Designing a minibinder for a sulfatase-modifying factor-like protein

An arginine in a glycine-rich loop marks this site, which also includes loops bearing proline, aliphatic and aromatic side chains. The target is a sulfatase-modifying factor enzyme-like domain-containing protein from Betaproteobacteria, and the binder has 66 residues. All structures and outcomes here are computed rather than measured, so real binding may differ.

Target sequence: MKKQFMGGKAVLGLLTILMTGMSGAVAGEASDTRSAKKPPSAKKKEAKNYDEMVLIPAGKFIYGKPGATKEISLPAYSIDKYEVTNRQYAKFNLDHKYGRGGDNYPVTMVSLNNAIAHCEALDKRLPTEQEWEKAARGTDGRIYPWGNEFNKVLCITSETDAIAAGQPAILAPVGSCEKGQSPYGAMDMAGNVWEWTSSWDQRYSVLRGGSFFENRNYAMVYSSLLSIPDDAKDYAGLRCAKDVK

Starting binder: MKRLRFYNSDGSPLPEEEAEYYQELLEDVDEVPDEATVYVAGNLVLAVDEKGEQHRIPADRILSDD

Predicted starting complex, target first:
Amino acid sequence: MKKQFMGGKAVLGLLTILMTGMSGAVAGEASDTRSAKKPPSAKKKEAKNYDEMVLIPAGKFIYGKPGATKEISLPAYSIDKYEVTNRQYAKFNLDHKYGRGGDNYPVTMVSLNNAIAHCEALDKRLPTEQEWEKAARGTDGRIYPWGNEFNKVLCITSETDAIAAGQPAILAPVGSCEKGQSPYGAMDMAGNVWEWTSSWDQRYSVLRGGSFFENRNYAMVYSSLLSIPDDAKDYAGLRCAKDVK
Amino acid sequence: MKRLRFYNSDGSPLPEEEAEYYQELLEDVDEVPDEATVYVAGNLVLAVDEKGEQHRIPADRILSDD
């Protein structure tokens, strides 16, 4: 008998994650804003909605690595705009602990089964590698989410030097590379952390996206990492997908 | 007492309250050199020693509300 995770576990609905960076902001009277008679002249940038999903339209796209591409068609689906954060993951994984200040960093050290369970708790699922690739690539066969030329300031990889020379490459908060977004607005589809998919290559699970630990060659939209399900790495996390009607 | 300097992943200084928290937490962690620049990124804490060598701190050493 197959035991599925309880995908219908009513999200207990109240995953009303008000992730608006509010943790600090609501801490008080913000101090009375002595700082500020800010003019209301322009709308302030809104805080990120870490629960936001992007719609991927139905249709064909160019799938696969150079020399072995093929045109495939997918139905429409939604995919998370951001990698799942530590705060999000902790809501359904009560034993998950993470470092202070880490709320909006991608969750890592997550096995495949735990990644599946997280998405199912939200009535979502892991994307297939084809779904992941279309969300990152669009329909024009581009190499990176933003186009065909690698640009190290658009993603977080081992080549990232946004930190002064000599500093290590390391993860960033989700959505730090806004100009590196995919054609559909998905963030961090190149770099930051590898992302589990529901796809298999023989006995190995497929991860996509590259990470802070690897160079540009792993950040290509068609690059993959093969791993065993139990291998919870400090450079691998997830994002979820959802069927649409 | 270890001589640690704390930074976010973008190279900005860690807020003082967080830096004090990690200073206390890491004082007894053998993997942390006596002198290092420490980068904090969620569950990943990376100490870079004076030779530039990277020392990843085990997540279970940095994860406690208790």

Each round mutates the parent sequence, meaning the best binder so far.

Problem 1. Would the variant with Tyr21 to Thr and Tyr22 to Phe be preferred over the parent sequence?

Solution. No, the parent is predicted to bind better. Both tyrosines, in the binder's first helix, rest against target Arg100, and Tyr22 also meets target Gly99 and hydrogen-bonds to the arginine's backbone. The variant cannot be placed reliably. Threonine may be too short to cover the arginine, but neither mutation is tested alone.

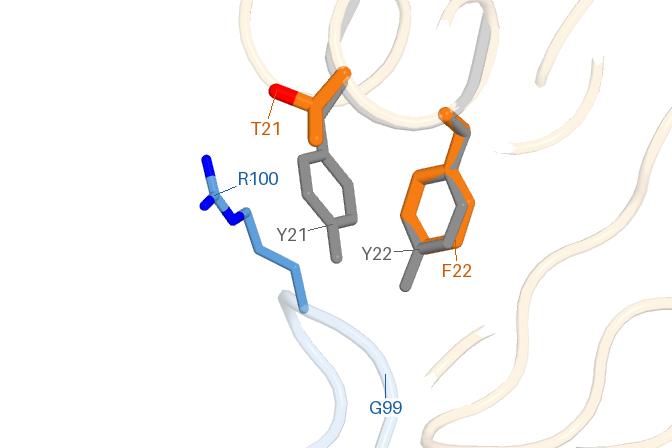
Tyr21 to Thr and Tyr22 to Phe near target Gly99 and Arg100, with old side chains gray, new ones orange and target residues blue. Dashes in these pictures mark polar contacts in a single prediction; a bond that most other predictions lack is treated as absent in the text.

Problem 2. Assess whether Leu46 to Tyr is likely to gain or lose affinity.

Solution. It is predicted to lose affinity. Leu46, on the binder's third strand, lies against target Pro168 and Ile170, whereas the variant finds no dependable position. This nonpolar patch may not accommodate a large ring.

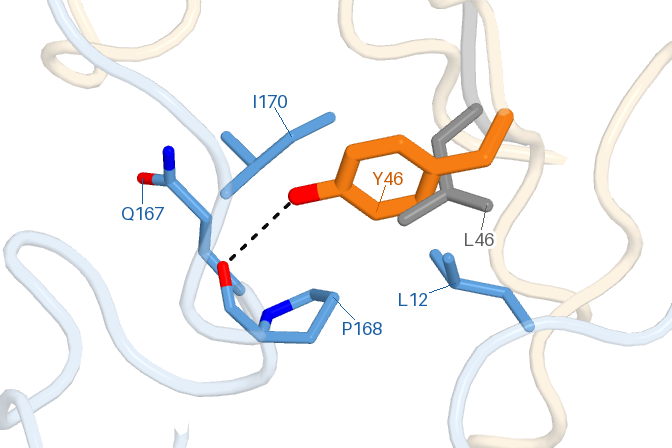
Leu46 to Tyr near target Gln167, Pro168 and Ile170.

Problem 3. Is it true, as a colleague thinks, that Ser9 to Glu with Ala41 to Asp weakens binding?

Solution. Yes, according to the prediction. Binder loop residue Ser9 hydrogen-bonds to the target's Tyr105 and Leu171 backbone. Ala41, on the binder's second strand, nestles among target Tyr105, Ile170 and Leu171. The variant's placement is uncertain, perhaps because larger, charged groups suit this mostly nonpolar spot poorly.

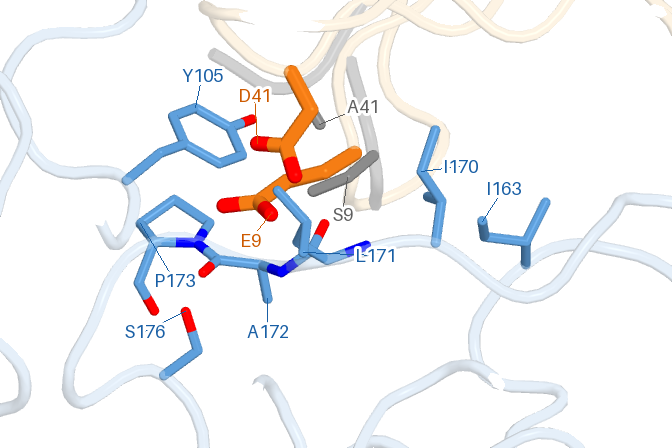
Ser9 to Glu and Ala41 to Asp near target Tyr105, Ile170 and Leu171.

Problem 4. What would you expect Leu44 to Val with Arg56 to Ser to do to binding, if anything?

Solution. The pair is expected to weaken it. On the binder's third and fourth strands, Leu44 contacts target Ile170, Leu171 and Phe212, while Arg56 meets target Phe213 and forms a salt bridge with target Asp234. No convincing complex emerges afterward. The shorter side chains plausibly sacrifice both packing and charge pairing.

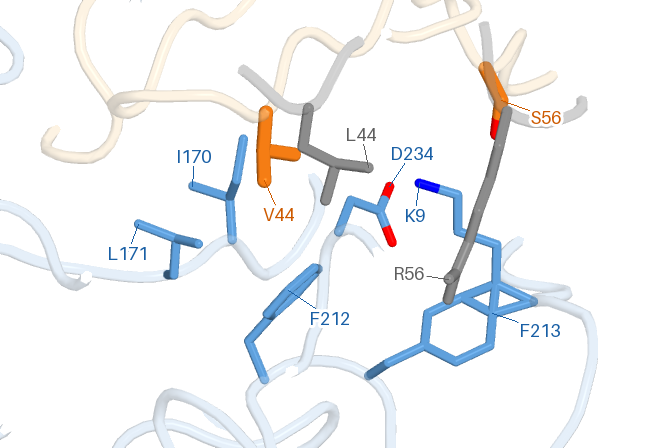
Leu44 to Val and Arg56 to Ser near target Ile170, Phe212, Phe213 and Asp234.

Problem 5. Would Tyr21 to Trp with Gln23 to Arg be preferred for engaging the target?

Solution. Yes, it is predicted to bind better and becomes the parent sequence. Where Tyr21 touched only target Arg100, Trp21 also reaches target Gly99. Position 23, on the same helix, has no stable contact before or after. Binder Leu44 gains target Asp234, while binder Tyr22, Asn43 and Gln54 give up contacts. The broader ring may cover the loop better, though its contribution is not isolated.

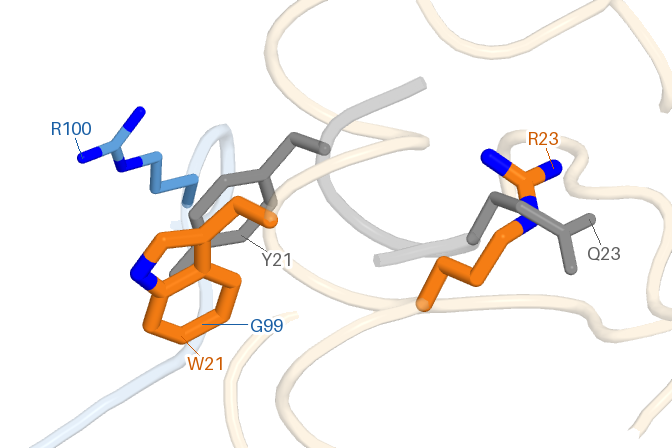
Tyr21 to Trp and Gln23 to Arg, with target Gly99 and Arg100.

Problem 6. Assess whether Ala41 to Gln is likely to raise or lower affinity.

Solution. Predicted affinity falls sharply. Alanine fits against target Tyr105, Ile170 and Leu171, but glutamine leaves the binder without a reliable placement. Since neutral glutamine and the earlier aspartate are both larger, limited space is a plausible explanation.

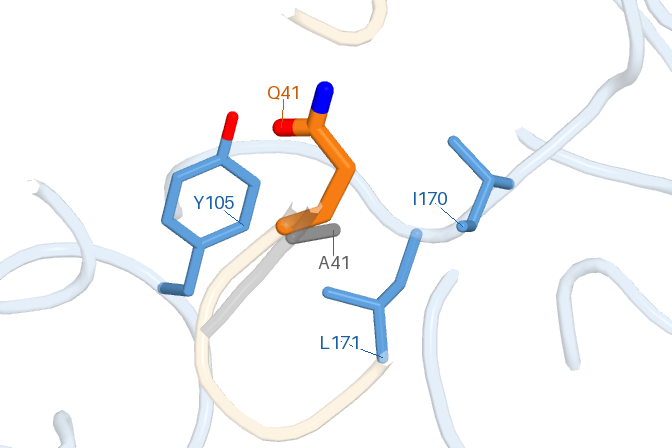
Ala41 to Gln near target Tyr105, Ile170 and Leu171.

Problem 7. A colleague thinks Asn43 to Tyr with Asp60 to Ile binds more poorly than the parent. Do you agree?

Solution. Yes, modelled binding is far poorer. In this parent, loop residue Asn43 hydrogen-bonds to the backbone of target Thr108, while Asp60, in the binder's second helix, makes no lasting contact. The variant's docking is unresolved. A bulky ring may disrupt the loop's fit, although Ile60 could contribute.

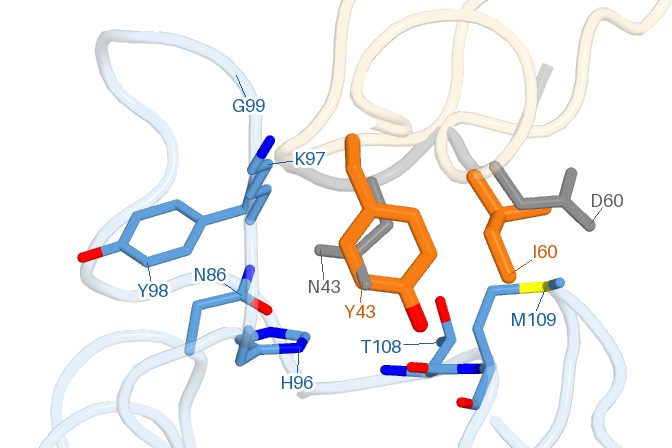
Asn43 to Tyr and Asp60 to Ile near target Tyr98, Thr108 and Met109.

Problem 8. What, if anything, would Asn43 to Ser with Leu44 to Ser do to binding strength?

Solution. The prediction is weaker binding. The binder shifts, and Ser43 only grazes target Thr108 and its surroundings, without the hydrogen bond. Ser44 keeps target Ile170 and Leu171 but loses target Phe212 and Asp234. Serine seems to lack reach at one or both positions.

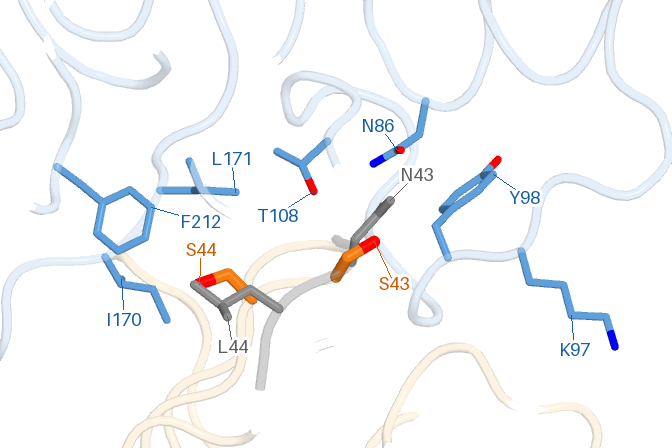
Asn43 to Ser and Leu44 to Ser near target Thr108, Ile170, Leu171 and Phe212.

Problem 9. Would Leu46 to Phe be preferred over the parent sequence?

Solution. No, the parent is predicted to bind far better. Leucine's packing against target Pro168 and Ile170 gives way to an uncertain complex. Both phenylalanine and tyrosine fare poorly, which suggests the trouble is ring shape or bulk rather than tyrosine's hydroxyl.

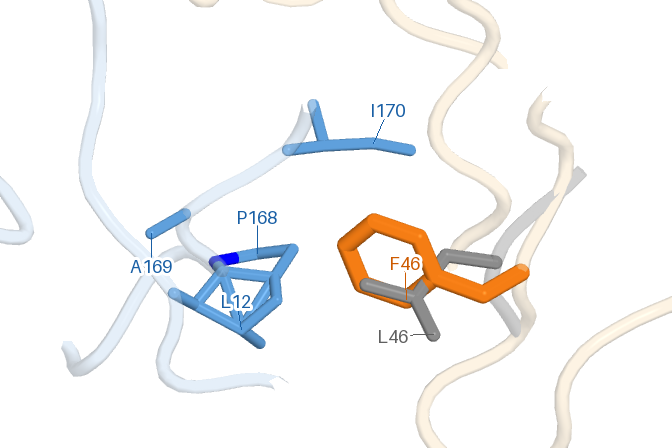
Leu46 to Phe near target Pro168, Ala169 and Ile170.

Problem 10. Assess whether Ala59 to Leu is likely to gain or lose affinity.

Solution. It gains predicted affinity and is carried forward. Ala59, in the binder's second helix, has no consistent contact, while leucine brushes target Gly99. Binder Tyr22 regains its packing against target Arg100, and binder Pro58 meets target Asp234, so the benefit may be indirect.

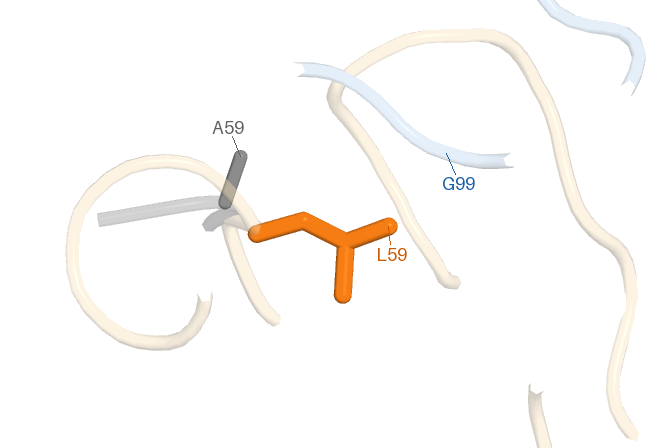
Ala59 to Leu near target Gly99.

Problem 11. Is it true, as a colleague thinks, that Ala19 to Val with Tyr22 to His weakens binding?

Solution. No, computed binding is stronger, and both mutations join the parent sequence. Position 19, in the first helix, has no regular target partner either way. His22 still lies against target Arg100 but loses tyrosine's hydrogen bond and its contact with target Gly99. Meanwhile, binder Glu18 reaches target Gly101, and binder Asn43 hydrogen-bonds to the backbones of target Lys97 and Gly99. These gains may outweigh the losses, which extend to binder Gly42 and Pro58, but neither mutation can be credited alone.

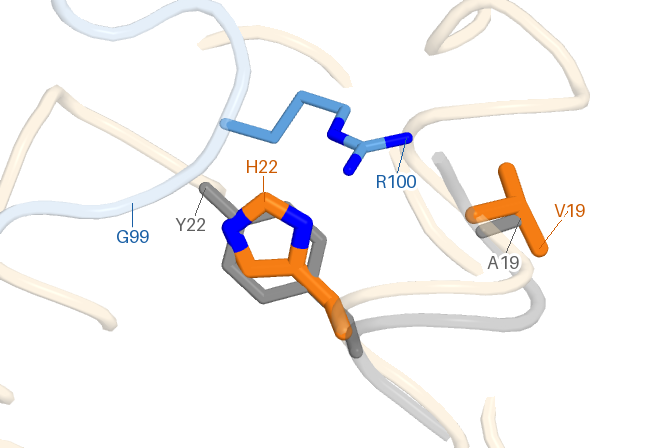
Ala19 to Val and Tyr22 to His, with target Gly99 and Arg100.

Problem 12. Would Asp10 to Phe with Leu44 to Trp be preferred for engaging the target?

Solution. No, the parent is expected to bind much better. Binder loop residue Asp10 skims target Ile163 and Gln167, whereas Phe10 lies against target Ala172 and Ser176. Trp44 trades target Ile170 for Met109 and hydrogen-bonds to target Thr108 and Asp234. However, the binder moves, its Ala41 leaves target Tyr105, and its Asn43 loses its hydrogen bonds. The new contacts apparently come at the expense of the overall fit.

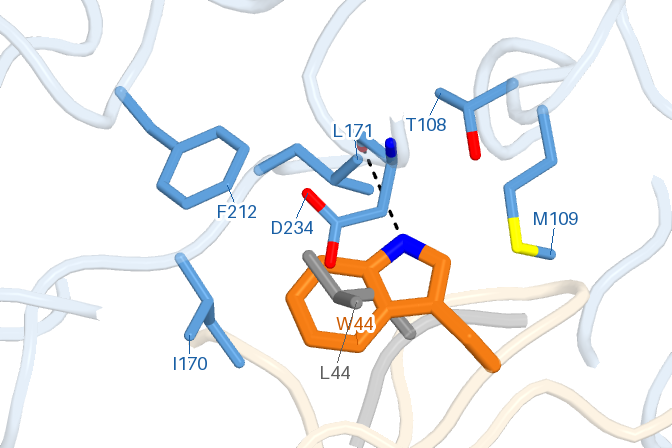
Leu44 to Trp near target Thr108, Met109, Phe212 and Asp234.

Problem 13. Assess whether Pro58 to Glu is likely to raise or lower affinity.

Solution. It lowers predicted affinity. Both residues, on the binder's fourth strand, touch target Met109, so the contacts do not explain the result.

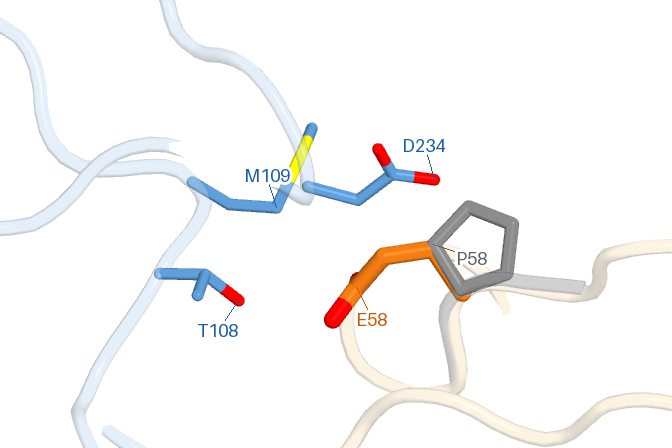
Pro58 to Glu near target Thr108, Met109 and Asp234.

Problem 14. A colleague thinks Leu46 to Glu with Leu59 to Tyr binds more poorly than the parent. Is that so?

Solution. Yes, the predicted loss is large. Glu46 retains leucine's contacts with target Pro168 and Ile170, and Tyr59 goes beyond leucine's light touch to pack against target Tyr98 and Gly99. Binder Gly42 regains a backbone hydrogen bond, but the gains at binder Glu18 and Asn43 from round 11 disappear. A charge against nonpolar residues may be costly, though Tyr59 could share the blame.

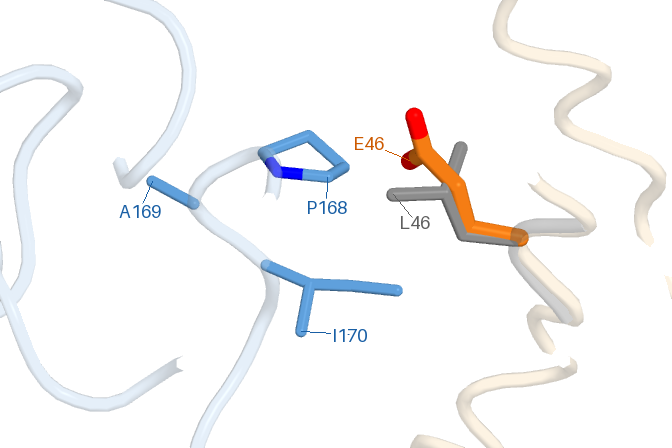
Leu46 to Glu near target Pro168, Ala169 and Ile170.

Problem 15. What would you expect Asp60 to Phe with Leu63 to Trp to do to binding, if anything?

Solution. Modelled binding weakens. In the binder's second helix, position 60 touches target Met109 and position 63 touches target Lys97 and Tyr98, both before and after. The binder shifts, gaining hydrogen bonds to target Tyr105 while its Pro58 leaves target Met109. The larger rings may displace the helix, but the contacts give no clear cause.

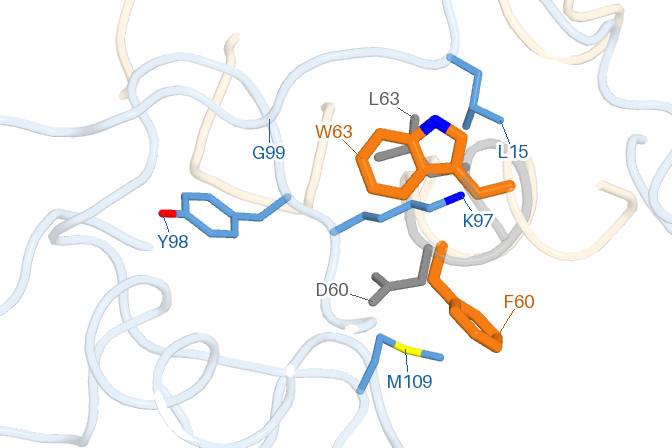
Asp60 to Phe and Leu63 to Trp near target Lys97, Tyr98 and Met109.

The best design comes from round 11 and is predicted to bind far better than the start. It carries Ala19 to Val, Tyr21 to Trp, Tyr22 to His, Gln23 to Arg and Ala59 to Leu.

Final binder: MKRLRFYNSDGSPLPEEEVEWHRELLEDVDEVPDEATVYVAGNLVLAVDEKGEQHRIPLDRILSDD

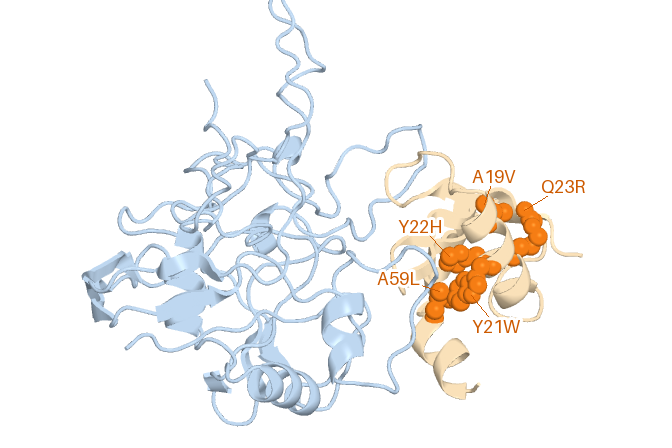
The final complex, with the target pale blue, the binder pale orange and side chains that differ from the start as orange spheres.

The predictions favor a binder that covers the target's Arg100 loop with rings, here Trp21 and His22, although each arrived with a second mutation. They favor aliphatic side chains on the strands: small Ala41 against target Tyr105, Ile170 and Leu171, Leu44 reaching target Phe212, and Leu46 against target Pro168 and Ile170. Binder Leu59 is the only improvement shown on its own.

Around this core, the favored design keeps polar links from binder Ser9 to target Tyr105, from binder Asn43 to the target backbone, and from binder Arg56 to target Asp234. Single mutations argue against glutamine at binder position 41, aromatic rings at 46 and glutamate at 58. Paired mutations suggest, less firmly, avoiding acids at 9, 41 and 46, changes in size at 43 and 44, short side chains at 21 and 56, and bulky rings in the second helix.